# Fitting an antibody to a winged helix-turn-helix domain

The surface this antibody Fv covers, on a winged helix-turn-helix DNA-binding domain, is largely helical. Aromatic and aliphatic side chains sit beside a proline-containing turn, with polar residues among them.

Target: MNRSLIKKLWKLGDKQFIDYALSCARLTLRERETVQYLLFDGLTQEQAAEKMDISTRGLQGLWSCSVEKILLVPGTIPYINSL

Starting binder: VH: QVQLVQSGAEVKKPGASVKVSCKASGYTFTNLVISWVRQAPGQGLEWMGVILPPGYAFYAQKLQGRVTMTTDTSTSTAYMELRSLRSDDTAVYYCARLAETYFDVWGQGTTVTVSS VL: DIQMTQSPSSLSASVGDRVTITCRASEDVLKYLSWYQQKPGKAPKLLIYAVSSLQTGVPSRFSGSGSGTDFTLTISSLQPEDFATYYCQQLLSNPTFGQGTKLEIK

Structure prediction before any mutation:
């Protein structure tokens, strides 16, 4: 569910809103790397985990936290649903 | 101490417009997300829309075309304007801060009465 | 839009009773479920957010539980100041509220 919402947000491609959401989400450095690889660079989870020198399970944990933090930025869900 | 203080009660005729203000204190206004919710007499809560940085506003489908939500950062004030008023727009209008996925601070409400 | 249905619509209870109010969503709302209390002539007040998290300043006799589509607000020992109308609300989509549950003194 959350992963479908985050994909919808990125599909819209609104750079201004994405920058707002990322600036407010307070992602850790490793969470931001995860978002970079999976949402911006289009890597698979296995590819991102390899680049970060961590297990795929560790990457999936970072990914789940990242998605939740982004979606909890105030206004993000209303923005996604307005379209 | 975070507070939202709304403008006073309004009485309007059908076809008129109303603009309700919501002044925030105890916040940095630039990060504030304000939603508007109304409640007709004896009825439940109805979401009207939201305004958020960087100036995005989104409205309930039923109100699209009749409502405008704005902010004035210099006065830390949000506004909701509802146009072409009808008798079924009679309600108490609330502003509320959206925190994550819930409304944690509410204004005191503004009664708008639309009567012919 | 996601519809929120509360049960019961009204409830009579005595001080000291354990009270349970339920809320059913028309589809899975994840953790994006909150509960509000509203007294006559007053604005709603947040009680519970993220299903079960208690808002600051809310007495511990209030609790929330549930998952998916079925959620419950519980008041463990009803106090005189708890007679009010209670609303659930989801924000997985555009916010929608339940129709409310009026809690009255027996």
């Amino acid at each position: 569910m959350n992963r479908s919402l985050i994909k919808k947000l990125w599909k819209l491609g609104d750079k201004q809103f994405i920058d707002y959401a990322l600036s407010c989400a307070r992602l850790t450095l490793r969470e931001r790397e995860t978002v970079q690889y999976l949402l911006f660079d289009g890597l698979t989870q296995e590819q991102a985990a390899e680049k970060m020198d961590i297990s795929t399970r560790g990457l999936q944990g970072l990914w789940s936290c990242s998605v939740e933090k982004i979606l909890l930025v105030p206004g993000t869900i209303p923005y996604i649903n307005s379209l | 101490q975070v507070q939202l203080v709304q403008s006073g009660a309004e009485v309007k005729k059908p076809g008129a417009s109303v603009k309700v203000s919501c002044k925030a204190s105890g916040y940095t206004f630039t990060n504030l997300v304000i939603s508007w919710v109304r409640q007709a007499p004896g009825q439940g809560l109805e979401w009207m829309g939201v305004i958020l940085p960087p100036g995005y506003a989104f409205y309930a489908q039923k109100l699209q075309g009749r409502v405008t939500m704005t902010t004035d950062t210099s006065t830390s004030t949000a506004y909701m304007e509802l146009r072409s008023l009808r008798s079924d727009d009679t309600a108490v209008y609330y502003c509320a801060r959206l925190a994550e996925t819930y409304f944690d601070v509410w204004g005191q409400g503004t009664t708008v009465t639309v009567s012919s | 839009d996601i519809q929120m249905t509360q049960s019961p619509s009204s409830l009579s209870a005595s001080v000291g009773d354990r009270v349970t109010i339920t809320c059913r969503a028309s589809e899975d709302v994840l953790k994006y479920l909150s509960w509000y209390q509203q007294k006559p002539g007053k604005a709603p007040k947040l009680l519970i957010y993220a299903v079960s998290s208690l808002q600051t300043g809310v007495p511990s006799r209030f609790s929330g539980s549930g998952s998916g589509t079925d959620f419950t607000l519980t008041i463990s020992s009803l106090q005189p100041e708890d007679f009010a109308t209670y609303y659930c609300q989801q924000l997985l989509s555009n916010p929608t509220f339940g129709q409310g549950t009026k809690l009255e003194i027996k």

All structures and binding outcomes here are computed, and none has been measured. Binder residues carry HC (heavy chain) or LC (light chain), numbered sequentially along each chain, while unprefixed residues belong to the target. Each mutant is made from and compared with the reference, the best design so far.

## HC Pro54Arg + LC Tyr32Gly

Q: Does this pair weaken or strengthen the binder's grip?

A: It weakens the predicted grip. In the reference, HC Pro54 rests against Gln16, while LC Tyr32 hydrogen-bonds to Asn2 and touches Ile77. Glycine removes that side chain and arginine adds bulk and charge, but the mutant has no reliable pose to show which matters.

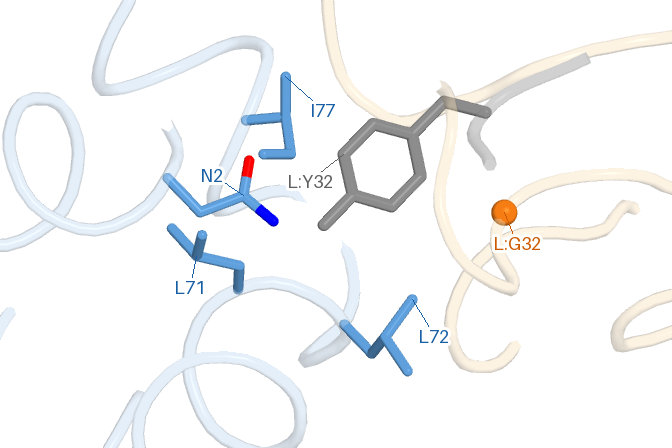
LC Tyr32Gly near Asn2 and Ile77, with the old side chain gray, the new residue orange and target residues blue. These views use one predicted model apiece and draw its polar contacts as dashes; the text follows the consensus of the predictions, so the two can differ.

## HC Glu100Leu + LC Tyr32Met

Q: Would these substitutions leave binding unaffected?

A: No, predicted binding drops. HC Glu100, in CDR-H3, starts against Leu72, and methionine lacks the hydroxyl LC Tyr32 can offer Asn2. The new pose is too uncertain to interpret.

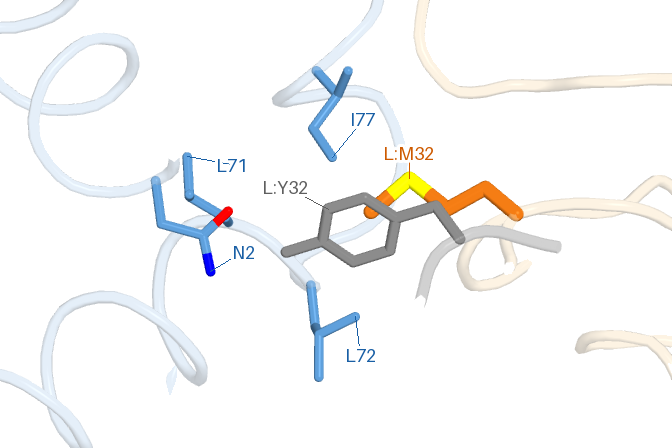
LC Tyr32Met near Asn2, Leu72 and Ile77.

## HC Phe58Tyr + LC Ser93Ala

Q: Is this pair harmful or helpful to the complex?

A: It is predicted to be roughly neutral, so the reference stays. HC Tyr58 keeps the ring against Tyr79 and Ser82, reaches Pro78 and hydrogen-bonds to the Tyr79 backbone. HC Tyr56 loses its packing on Tyr79, perhaps offsetting that gain. LC position 93 only grazes the target either way.

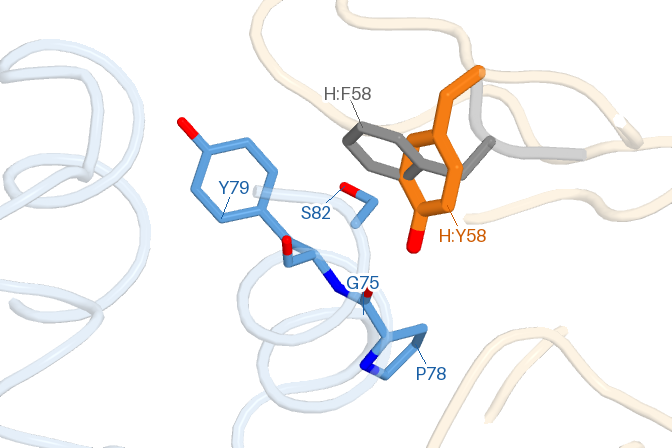
HC Phe58Tyr beside Pro78, Tyr79 and Ser82.

## LC Tyr32Asn + LC Leu92Ile

Q: Do these substitutions loosen or tighten the grip?

A: They loosen it in the model. Asparagine has less reach than the tyrosine contacting Asn2 and Ile77. Isoleucine branches close to the backbone, which at LC Leu92 bonds to Asn81. Without a dependable pose, both explanations remain guesses.

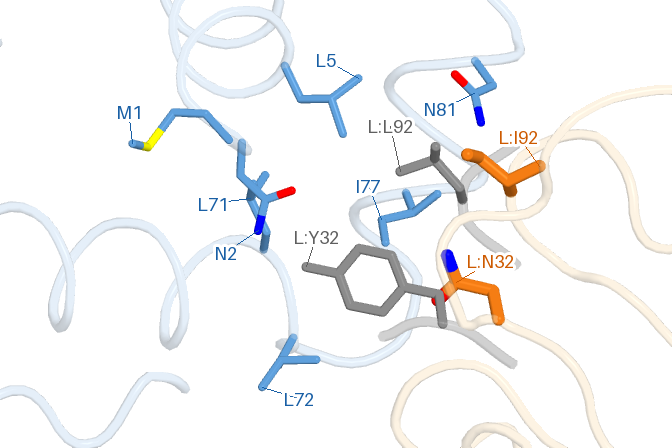
LC Tyr32Asn + LC Leu92Ile near Asn2, Ile77 and Asn81.

## HC Thr101Val + LC Leu91Phe

Q: Is binding indifferent to this pair?

A: No, predicted binding rises sharply, and this becomes the reference. HC Thr101 only brushes Leu72 and Ile77, whereas valine, with a methyl replacing the hydroxyl, packs against Leu72. LC Phe91 covers Ile77 and Pro78 as leucine does, but with a broader face.

HC Val50 and HC Phe58 gain contact with Pro78, and HC Leu98 with Pro74. LC Leu30 leaves Met1, and LC Leu92 loses its Asn81 bond. A better nonpolar fit probably outweighs those losses, though neither substitution can be credited alone.

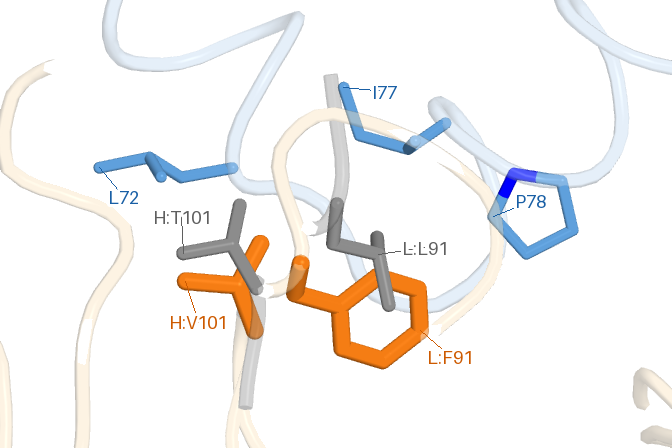
HC Thr101Val + LC Leu91Phe beside Leu72, Ile77 and Pro78.

## LC Leu30Glu

Q: Does this substitution hurt or help the complex?

A: It is predicted to help, and is carried forward. The CDR-L1 leucine now only skims Asn2, and glutamate makes no lasting target contact. The benefit may be indirect: charge suits a solvent-facing position, and the LC Leu92 backbone gains a hydrogen bond to Asn2.

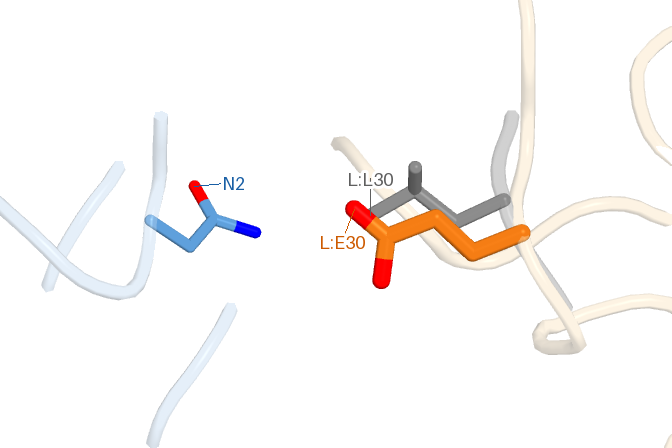
LC Leu30Glu near Asn2.

## HC Phe58Met + LC Asn94Leu

Q: Is the grip weaker or stronger with this pair?

A: The computed grip is much weaker. HC Met58 retains Pro78 and Tyr79 but loses Ser82, while LC position 94 moves from Asn81 to Ser82. Despite some light-chain gains, HC Val50 leaves Pro78, and HC Tyr56 loses its Gln16 packing and its bond to the Phe17 backbone. A flexible chain may brace CDR-H2 less well than a ring.

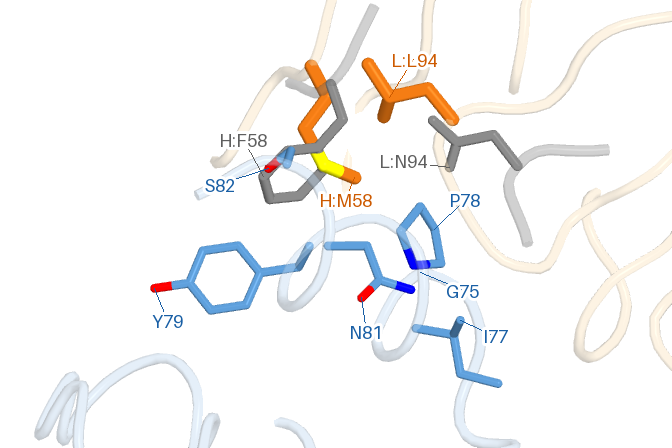
HC Phe58Met + LC Asn94Leu near Pro78, Tyr79, Asn81 and Ser82.

## HC Pro53Val + LC Leu92Tyr

Q: Would binding stay the same with these substitutions?

A: No, predicted binding falls steeply. HC Val53 still meets Tyr20, but LC Tyr92 trades the Asn2 backbone bond for bonding and packing with Asn81. The binder shifts, gaining contacts at Gly75 and Ile77 while CDR-H2 loses its own with Gln16, Gly75 and Pro78. That displacement may be the cost.

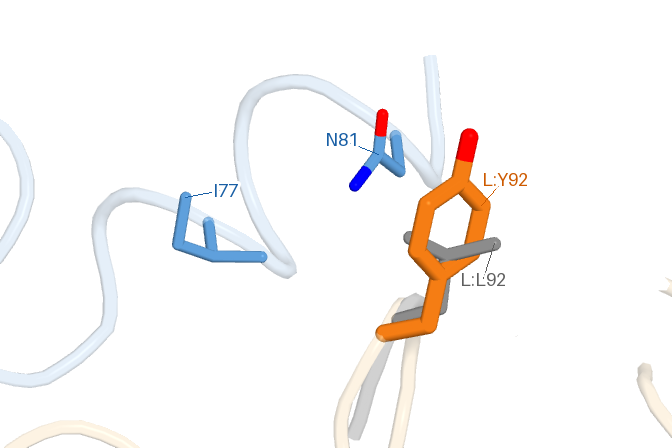
LC Leu92Tyr near Ile77 and Asn81, with the old binder laid onto the new pose.

## HC Pro53Gly + HC Pro54Ile

Q: Is replacing these prolines harmful or helpful?

A: Helpful, by prediction, making this the reference. HC Gly53 gives up proline's contact with Tyr20. HC Ile54 takes it over, dropping the packing on Gln16 but keeping the backbone bond to it. LC Asn94 also gains a backbone bond to Asn81. A more flexible loop may let isoleucine settle against the aromatic ring.

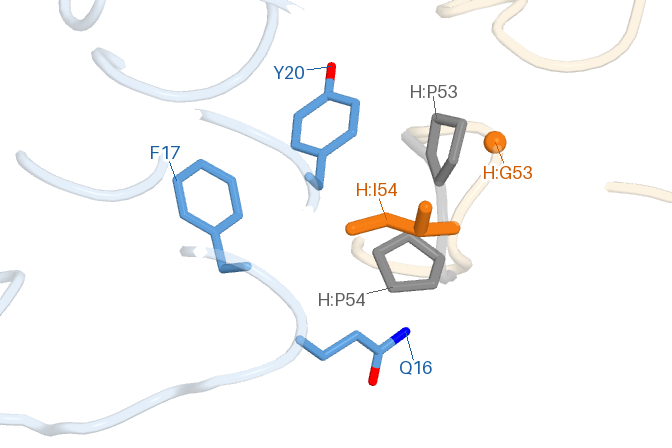
HC Pro53Gly + HC Pro54Ile beside Gln16, Phe17 and Tyr20.

## HC Leu52Phe + LC Tyr32Arg

Q: Does this pair weaken or strengthen the hold?

A: It greatly weakens the predicted hold. HC Leu52 fits against Phe17, Tyr20 and Gly75, where a ring might be crowded. LC Tyr32 by now hydrogen-bonds to Glu68 and lies against Leu72. Arginine could in principle pair with Glu68, but no trustworthy pose emerges.

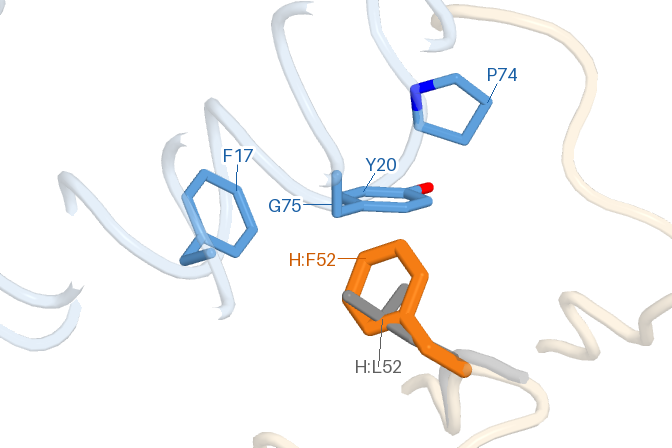
HC Leu52Phe near Phe17, Tyr20 and Gly75, with the mutant laid onto the earlier design's pose.

## HC Tyr56Leu + LC Tyr32Ile

Q: Is binding unaffected by swapping these tyrosines?

A: No, it is expected to drop heavily. HC Tyr56 hydrogen-bonds to Asp14 and packs against Asp14, Gln16, Phe17 and Tyr79, while leucine just grazes Phe17 and Tyr79. LC Ile32 loses Glu68 and Leu72, only brushing Ile77. Backbone bonds to Gln16 and Asn2 also go. Shorter, purely nonpolar side chains seem unable to span these sites.

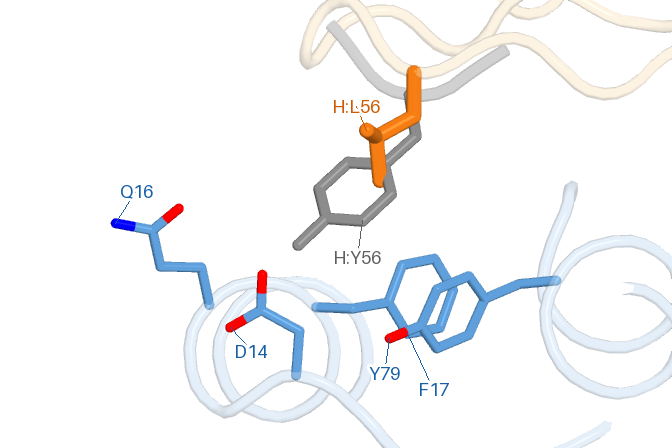
HC Tyr56Leu near Asp14, Gln16, Phe17 and Tyr79.

## HC Ile54Gln + HC Tyr56His

Q: Do these substitutions harm or help the complex?

A: They are predicted to harm it severely. Glutamine offers Tyr20 a more polar partner than isoleucine, and histidine may not reach Asp14 as tyrosine does. The modelled pose is too doubtful to confirm either idea.

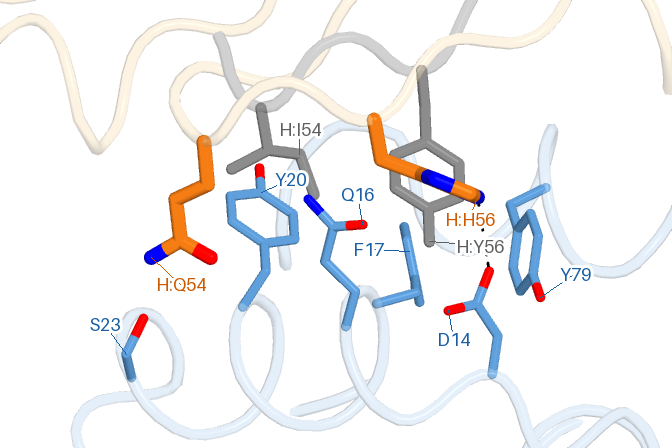
HC Ile54Gln + HC Tyr56His near Asp14, Gln16, Phe17, Tyr20 and Tyr79.

## HC Glu100Leu

Q: Does this substitution alone slacken or firm up the grip?

A: It slackens the computed grip. Leucine packs against Leu72 just as glutamate does, so the extra hydrophobicity brings no new partner. HC Leu52 loses Phe17, though the contacts do not explain why.

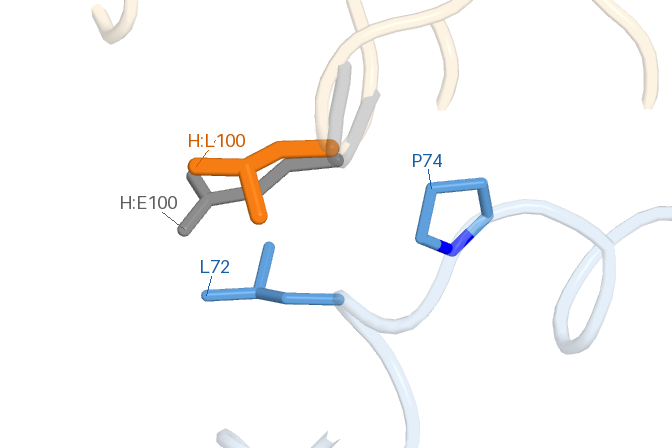
HC Glu100Leu beside Leu72 and Pro74.

## HC Phe58Lys + HC Val101Ile

Q: Would this pair leave binding unchanged?

A: No, predicted binding falls a long way. Lysine puts charge where a ring covers Pro78, Tyr79 and Ser82, and isoleucine enlarges the side chain against Leu72. Either might fit poorly, but the pose is unresolved.

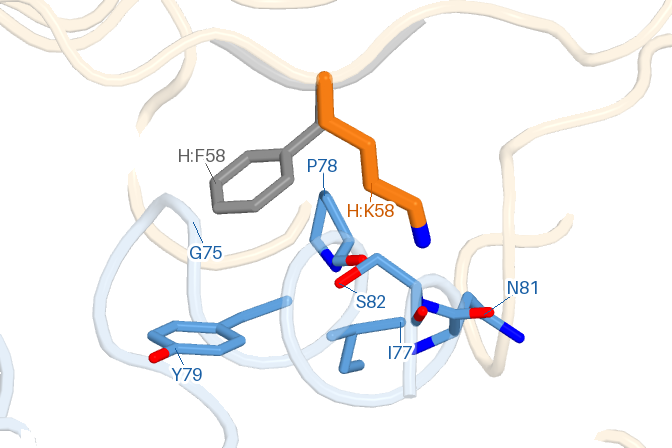
HC Phe58Lys near Pro78, Tyr79 and Ser82, with the mutant laid onto the earlier design's pose.

## HC Ile54Leu + HC Phe58Ala

Q: Is this combination a hindrance or a help?

A: A hindrance, in the model. HC Leu54 keeps Tyr20 but loses the Gln16 backbone bond, and HC Ala58 retains only Pro78. HC Trp47 reaches Pro78 and CDR-L1 picks up Met1. These gains apparently cannot offset the missing ring and other losses at Tyr20, Ile77 and Asn2.

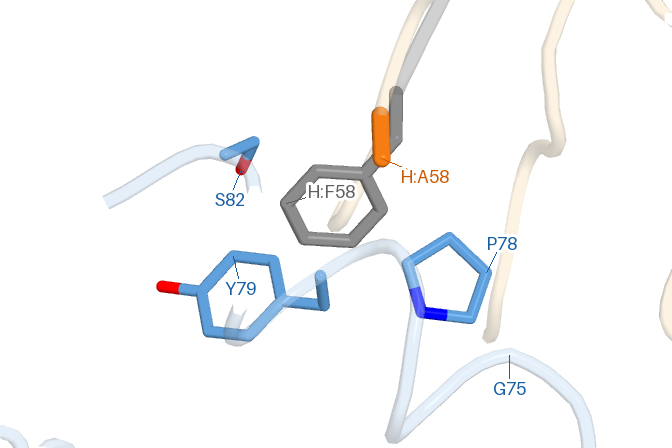
HC Phe58Ala near Pro78, Tyr79 and Ser82.

## HC Tyr56Leu

Q: On its own, does this substitution weaken or strengthen the grip?

A: It greatly weakens the predicted grip, even with LC Tyr32 intact. The Asp14 bond and broad packing give way to a glancing touch on Phe17. The light chain gains Met1, but backbone bonds to Gln16, Asn2 and Asn81 disappear, suggesting this tyrosine steadies the wider interface.

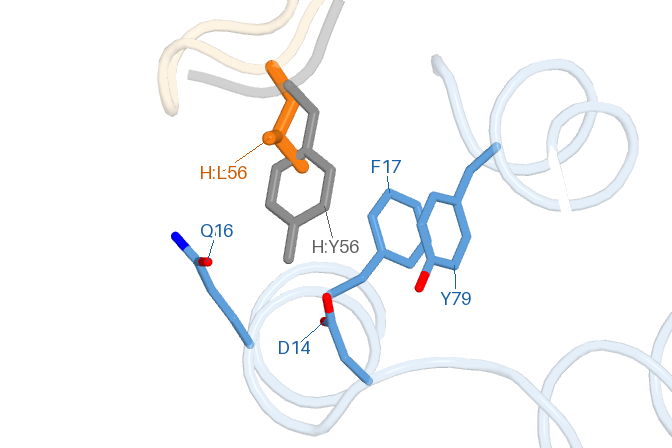
HC Tyr56Leu near Asp14, Gln16, Phe17 and Tyr79.

## The resulting design

The best design carries HC Pro53Gly + HC Pro54Ile + HC Thr101Val + LC Leu30Glu + LC Leu91Phe. It is predicted to bind far better than the start, with a confidently modelled interface.

Final binder: VH: QVQLVQSGAEVKKPGASVKVSCKASGYTFTNLVISWVRQAPGQGLEWMGVILGIGYAFYAQKLQGRVTMTTDTSTSTAYMELRSLRSDDTAVYYCARLAEVYFDVWGQGTTVTVSS VL: DIQMTQSPSSLSASVGDRVTITCRASEDVEKYLSWYQQKPGKAPKLLIYAVSSLQTGVPSRFSGSGSGTDFTLTISSLQPEDFATYYCQQFLSNPTFGQGTKLEIK

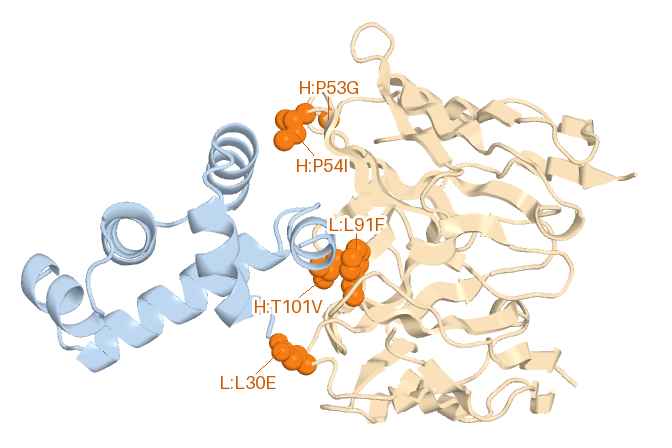
The whole final complex, with the target pale blue, the binder pale orange and side chains differing from the start as orange spheres.

## What this target wants

The predictions favor close nonpolar packing from Leu72 to Pro78: HC Val101 on Leu72, HC Val33 and HC Leu98 on Pro74, and LC Phe91 on Ile77 and Pro78. In CDR-H2, they favor HC Gly53 with HC Ile54, which joins HC Leu52 against Tyr20.

HC Tyr56 has the clearest individual support, offering a hydroxyl to Asp14 and a ring to Phe17 and Tyr79. HC position 58 appears to want an aromatic ring, and LC position 32 tyrosine, although both were only changed in pairs. Around the edges, the model retains a salt bridge from LC Lys31 to Glu68 and backbone bonds to Asn2, Gln16 and Asn81.

The predictions argue against shrinking those aromatics or adding hydrophobicity indiscriminately: glutamate does better than leucine at both LC position 30 and HC position 100.